Variants of a minibinder against desulfoferrodoxin

The target was bacterial desulfoferrodoxin: MREQKFFRCNHCGNVITKLVDSSVPVVCCGERMEELKANTTEASVEKHLPVVEQMGNGVFTVKVGGVPHPMTADHHIAFIYVQTAGGGLVAYLADKPEATFCRCAEEPTAVYEYCNLHGLWKTEF

The starting binder was: VYEDIVNFGERILRKAERGRISKRNALRIIKQLLEDMQRRLGKDDPRVVRRTMRRLREIQRRIRRVRQ

A model of the two together, with the target as the first chain:
Amino acid sequence: MREQKFFRCNHCGNVITKLVDSSVPVVCCGERMEELKANTTEASVEKHLPVVEQMGNGVFTVKVGGVPHPMTADHHIAFIYVQTAGGGLVAYLADKPEATFCRCAEEPTAVYEYCNLHGLWKTEF
Amino acid sequence: VYEDIVNFGERILRKAERGRISKRNALRIIKQLLEDMQRRLGKDDPRVVRRTMRRLREIQRRIRRVRQ
Repeated sequence: MREQKFFRCNHCGNVITKLVDSSVPVVCCGERMEELKANTTEASVEKHLPVVEQMGNGVFTVKVGGVPHPMTADHHIAFIYVQTAGGGLVAYLADKPEATFCRCAEEPTAVYEYCNLHGLWKTEF
Repeated sequence: VYEDIVNFGERILRKAERGRISKRNALRIIKQLLEDMQRRLGKDDPRVVRRTMRRLREIQRRIRRVRQ
């Protein structure tokens, strides 16, 4: 099972993932980017764990947490990433801490979300 | 904070009962909540943390009985 890795520049806020991981550190703003470890930030777990809900007909929704997460300019969920065995799907969020995806051929193996203040969170299957 | 965590677990149970999330997915989420509580034992009041864990384990047991 492939582990998806995300990296952040703590100076500018860039977040990346490597399509091909050579294991060489990436430098941004003169400093090595920090690997984000999912589910390690001290914050409200109930507001951040991504939840997959089946909507029927091969459609599923990922919602962030059990209570609404803020979606303001200075505190928001920036994206949801769905990992499958052969690839990934990303939704860039604007208004709601949720996104709807079609089931393409592969079941999700993990879903991730990134909060600009509270870091990376995931649910594995 | 702790009541919100239990409320989240209860909502997960209800969604599993309605077939909106799979039993497997629901159990994964409860496991993650329990792991978070375990990490809090060294940081927070252990009485409250252990009580919350007992409530989550009861939710976990109820999810295991859900028929889908």

All structures and changes in binding described here were predicted by computation, and none was measured.

The first variant, R28N with Q32I, was a far better predicted binder than the start. In the binder's second helix, Arg28 had rested against target Glu124, whereas Asn28 also hydrogen-bonded to that residue's backbone and reached Thr123. Ile32 gave up the hydrogen bonds of Gln32 to target Lys122 and Thr123 but stayed against Leu49, a suitable partner for a nonpolar side chain. Binder Asn25 gained a hydrogen bond to Thr123. Neither mutation could be credited alone, and both were carried forward in the new parent.

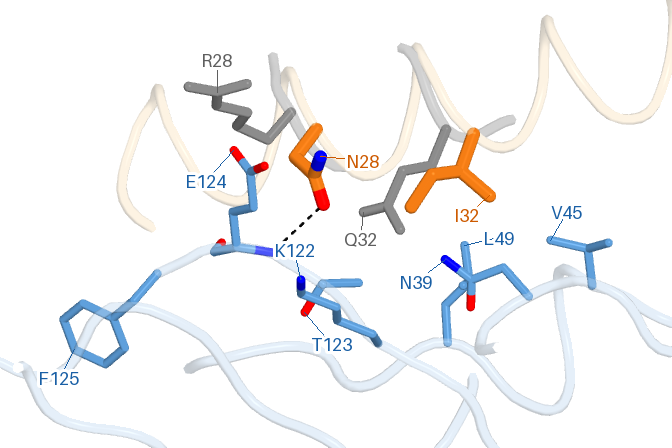
R28N and Q32I, with old side chains in gray, new ones in orange, and target residues including Leu49, Thr123 and Glu124 in blue. Dashes in these pictures mark polar contacts in a single prediction; the description keeps to bonds found in a majority of the models.

With D36L and R39E, predicted affinity fell sharply. In the parent's second helix, Asp36 lay against target Val45 and Arg39 grazed target Asn39. Although leucine might seem a good match for valine, the variant could not be placed reliably on the target, leaving the cause unclear.

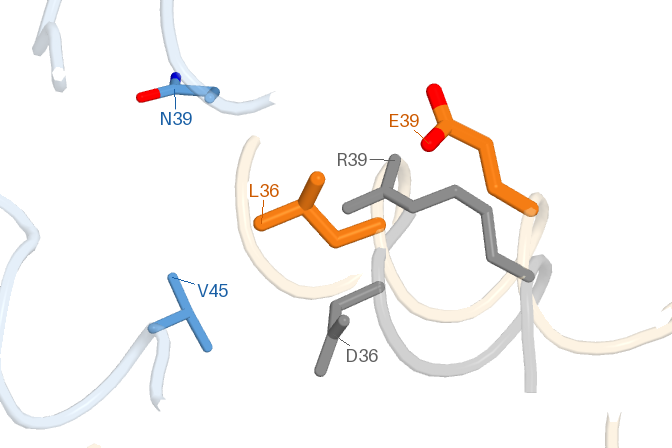
D36L and R39E beside target Val45 and Asn39.

K15R, in the first helix, gave a much poorer predicted binder. Lysine and arginine each formed a salt bridge with target Glu53, so the contacts did not explain the loss.

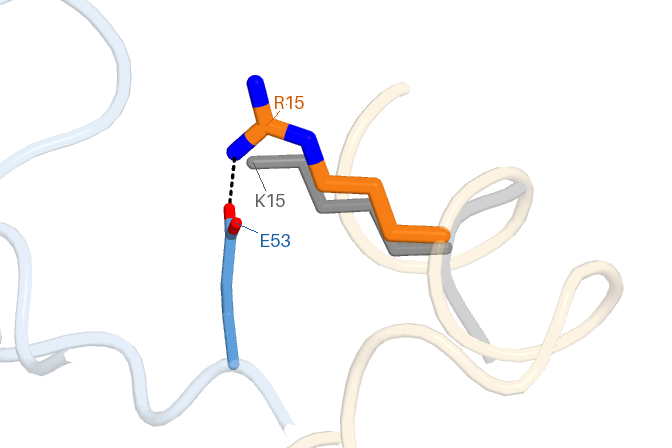
K15R beside target Glu53.

Predicted affinity rose with V1G and R24K, and this variant became the parent. Binder position 1 had no lasting target contact before or after. Lys24 remained against target Phe125 but lacked the arginine's hydrogen bond to that backbone and its salt bridge to Glu124. Meanwhile, binder Ile21 gained contacts with target Val52 and Glu53, which may have outweighed those losses.

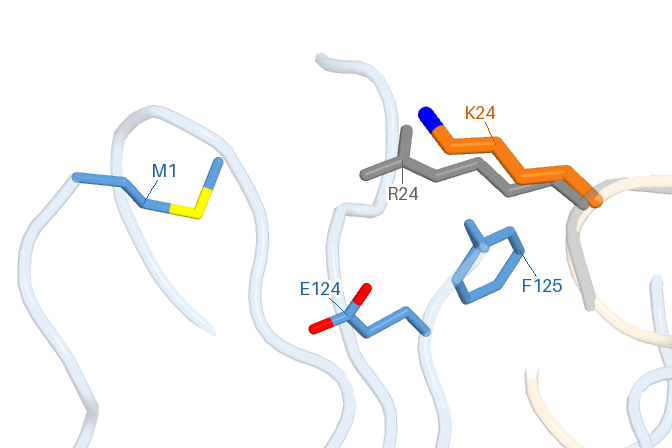
R24K near target Glu124 and Phe125.

The variant carrying I5V and R20P was a far poorer predicted binder. The shorter Val5 lost most of the first-helix contact between Ile5 and target Glu46. In the loop after that helix, Pro20 kept the backbone hydrogen bond to target Gln54 but could not replace the salt bridge from Arg20 to Glu53. Binder Ile21 and Asn25 also lost interactions with target Val52, suggesting a wider disturbance.

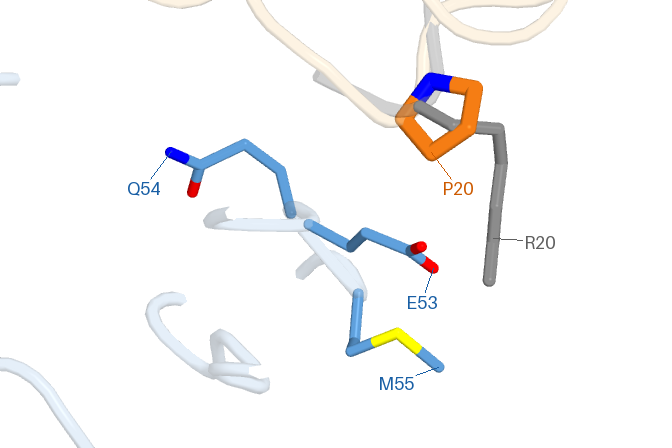
R20P near target Glu53, Gln54 and Met55.

I5H left predicted affinity about level and was not retained. Like valine, histidine only brushed target Glu46, and binder Ile21 again lost its contacts. That these changes were tolerated here pointed to R20P as the likelier cause of the preceding fall.

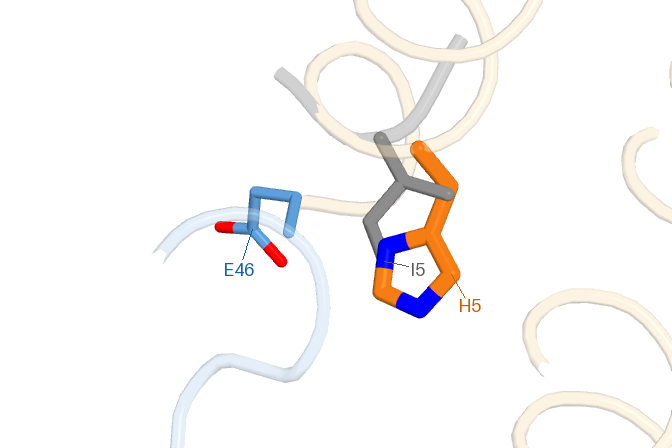
I5H beside target Glu46.

When F8E was paired with R20F, predicted affinity fell steeply, and no dependable complex was obtained. Phe8, in the parent's first helix, sat against target Glu46, Val51 and Gly66. Glutamate would replace its nonpolar ring with a negative charge near Glu46, while Phe20 would forfeit the salt bridge to target Glu53.

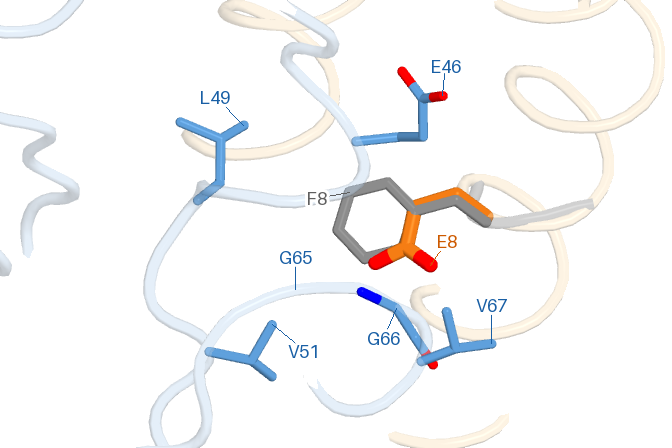
F8E laid onto the parent's pose, near target Glu46, Val51 and Gly66.

F8S with R20Y made a much poorer predicted binder, whose placement was uncertain. Serine was probably too small to cover the surface around target Val51, and tyrosine offered Glu53 no positive charge. Either mutation could have been responsible.

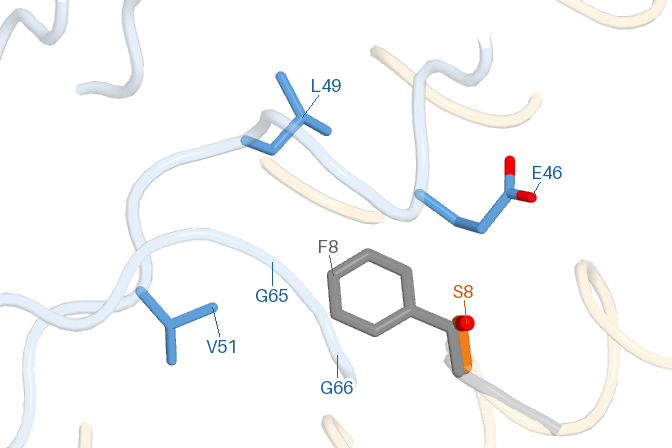
F8S superimposed on the parent's pose, with target Glu46, Val51 and Gly66.

With R20E alone, predicted affinity fell far below the parent's. The backbone hydrogen bond to target Gln54 survived, but the salt bridge to Glu53 gave way to two neighboring negative charges. Binder Asn28 and Ile29 also lost contact with target Thr123. The result suggested that the charge of this loop side chain mattered even with the backbone pairing intact.

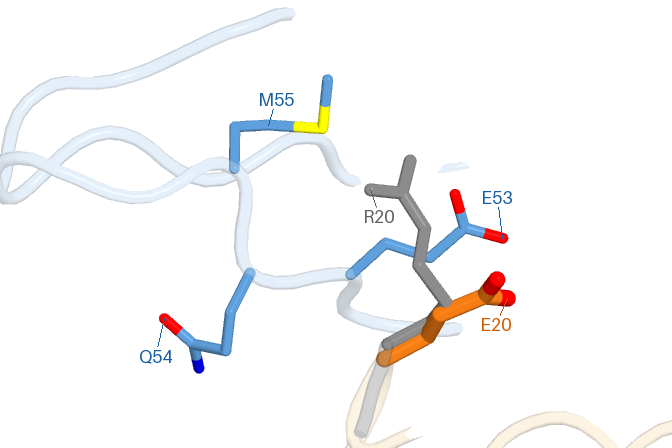
R20E near target Glu53, Gln54 and Met55.

Combining F8Y and L33Y produced a far poorer predicted binder with no reliable bound arrangement. Binder Phe8 and Leu33 had met the nonpolar target residues Val51 and Val45, respectively. The added hydroxyl at position 8 or the larger ring at position 33 may have fitted badly there.

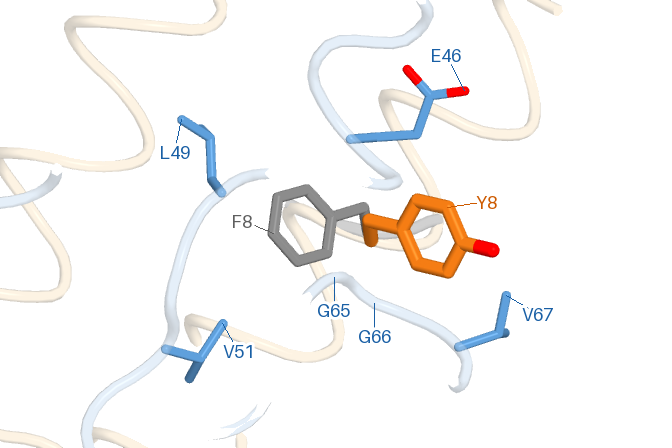
F8Y laid onto the parent's pose, near target Glu46, Val51 and Gly66.

N25L brought a large fall in predicted affinity. From the second helix, Asn25 had hydrogen-bonded to target Thr123 and to the backbones of Val52 and Glu124. A leucine side chain is similar in size but can form none of these bonds, which probably explained why the variant had no well-defined position on the target.

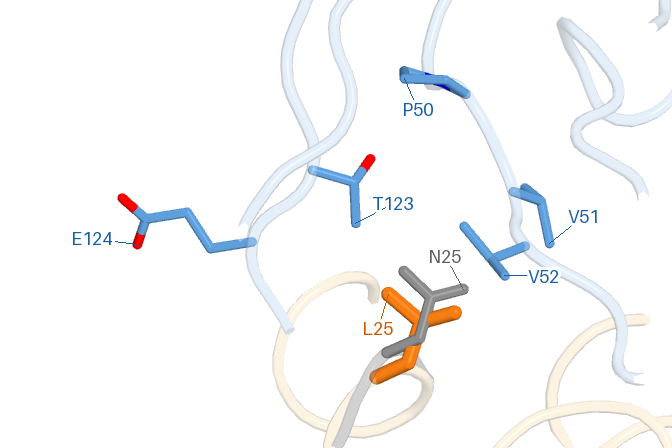
N25L among target Val52, Thr123 and Glu124.

The R20N and I29V variant was a much poorer predicted binder. Its complex was too uncertain to interpret, but neutral Asn20 could not form a salt bridge with target Glu53. Val29 would also offer less nonpolar surface where Ile29 had met target Val51 and Thr123.

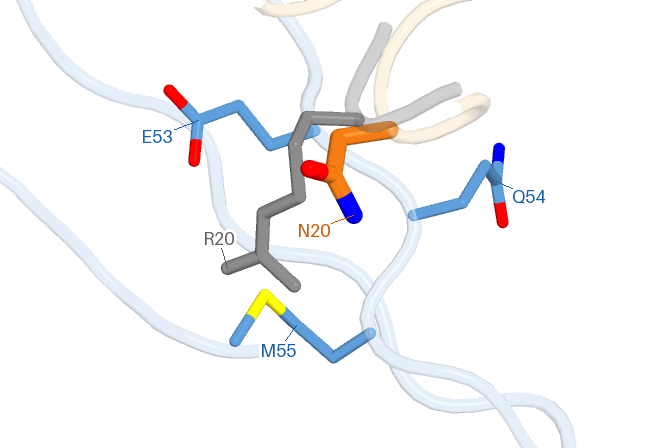
R20N near target Glu53, Gln54 and Met55.

Predicted affinity fell sharply with F8V and R11S. Val8 kept contact with target Gly66 but no longer reached Glu46 or Val51, and Ser11 lost the faint contacts of Arg11 with target Gly66 and Val67. Removal of the broad aromatic ring seemed the likelier cause, although the two mutations were not separated.

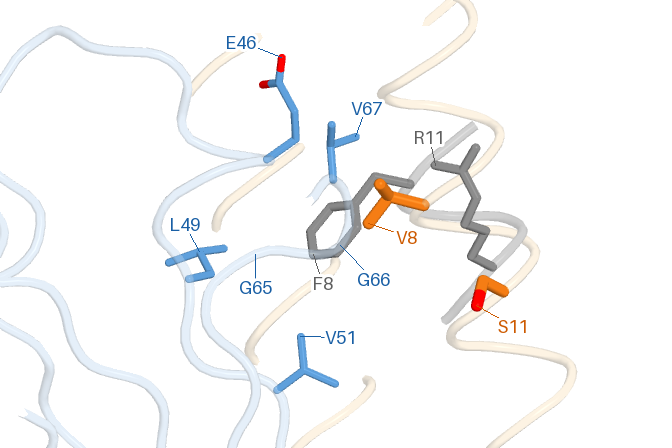
F8V and R11S near target Glu46, Val51, Gly66 and Val67.

I21V, in the binder's loop, yielded a better predicted binder and was carried forward. Ile21 had pressed against target Val52 and Glu53, whereas Val21 only skimmed them and Val51. Its neighbor Arg20 gained close contacts with target Glu53 and Met55, so the smaller side chain may have let the loop settle more favorably.

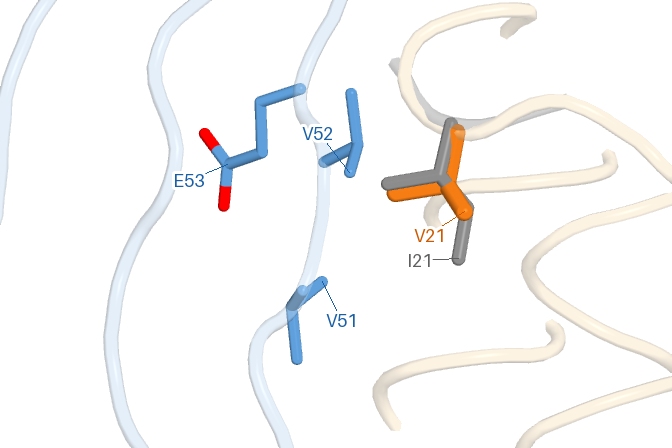
I21V beside target Val51, Val52 and Glu53.

R11E made little difference to predicted affinity, and the parent was kept. Arg11 had hydrogen-bonded to the backbone of target Gly66, which Glu11 hardly reached. That bond apparently contributed little.

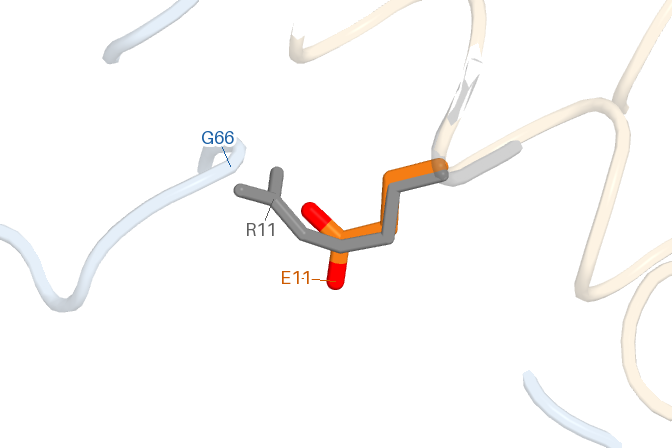
R11E beside target Gly66.

I5N together with I29W gave a far poorer predicted binder. Asn5 added a hydrogen bond to target Glu46, and Trp29 extended beyond target Val51 and Thr123 to Leu49 and Phe125. However, binder Ile12 lost Val51, Lys24 lost Phe125, and Asn25 lost its bond to the target's Val52 backbone. The bulky indole may have made its new contacts by displacing more useful ones.

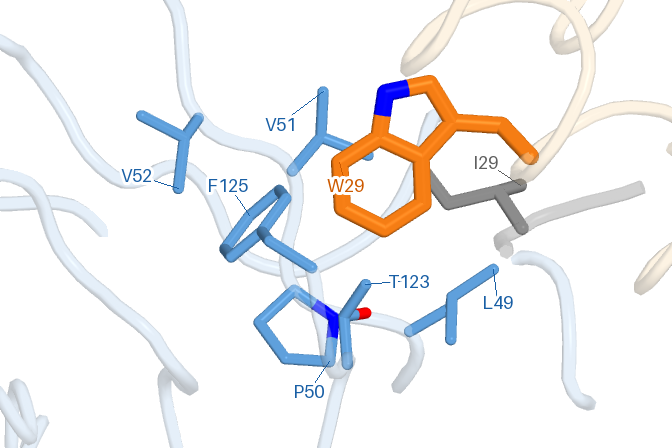
I29W among target Leu49, Val51, Thr123 and Phe125.

For K15Q with K24I, predicted affinity fell greatly. Gln15 still touched target Glu53 but lacked the lysine's salt bridge, and Ile24 no longer contacted target Phe125. Binder Arg20 also lost its salt bridge to Glu53, and a new one from Arg11 apparently did not compensate.

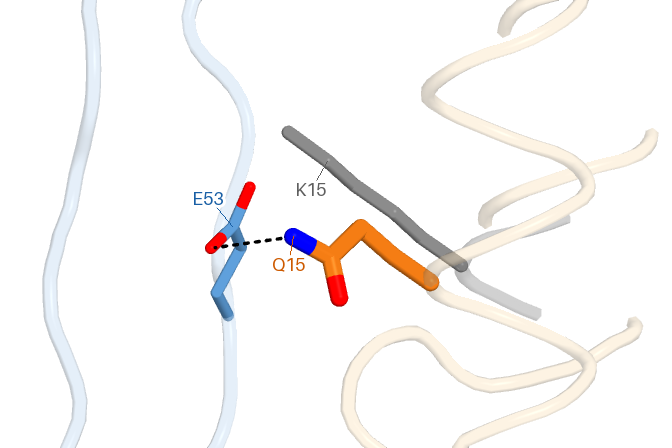
K15Q beside target Glu53.

R11E with K24R was about as good a predicted binder as the parent and was not adopted. Glu11 again lacked the hydrogen bond to target Gly66, while Arg24 stayed against target Phe125 and regained the salt bridge to Glu124. Since R11E alone had been neutral, lysine and arginine seemed roughly interchangeable at position 24 in this background.

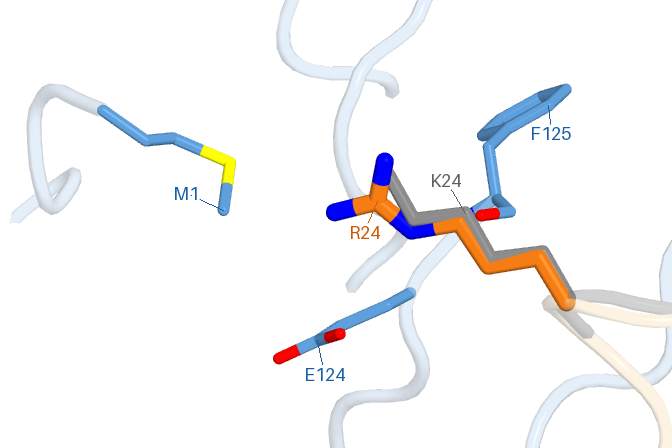
K24R near target Glu124 and Phe125.

The best design carried V1G, I21V, R24K, R28N and Q32I, and was a far better predicted binder than the start: GYEDIVNFGERILRKAERGRVSKKNALNIIKILLEDMQRRLGKDDPRVVRRTMRRLREIQRRIRRVRQ

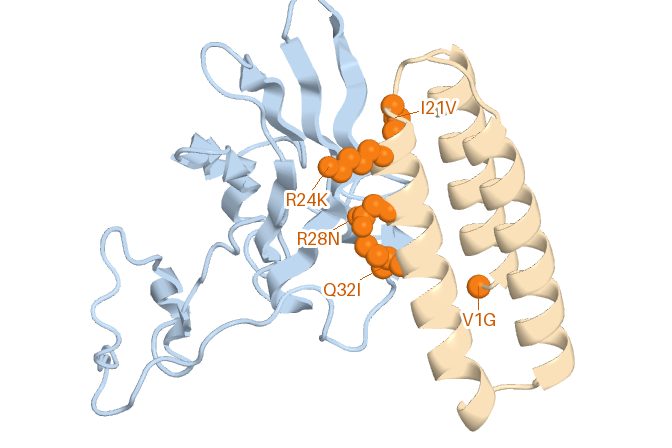
The final complex, with the target in pale blue, the binder in pale orange, and side chains that differ from the start as orange spheres.

Overall, the predictions favored a nonpolar center flanked by specific polar contacts. At the center, binder Phe8, Ile12 and Ile29 covered target Val51, while Ile32 met target Leu49 and Leu33 met target Val45. Beside it, the short amides of binder Asn25 and Asn28 hydrogen-bonded to the target's backbone at Val52 and Glu124, although Asn28 was only tested together with Ile32. Target Glu53 was best served by the positive charges of binder Lys15 and Arg20, with valine preferred to isoleucine at position 21. Binder positions 5, 11 and 24 tolerated some variation.

The predictions argued against a negative charge at binder position 20, leucine in place of Asn25, and even the conservative exchange of Lys15 for arginine. On the evidence of paired mutations only, they also disfavored replacing Phe8, shrinking or enlarging Ile29, and neutralizing either partner of target Glu53.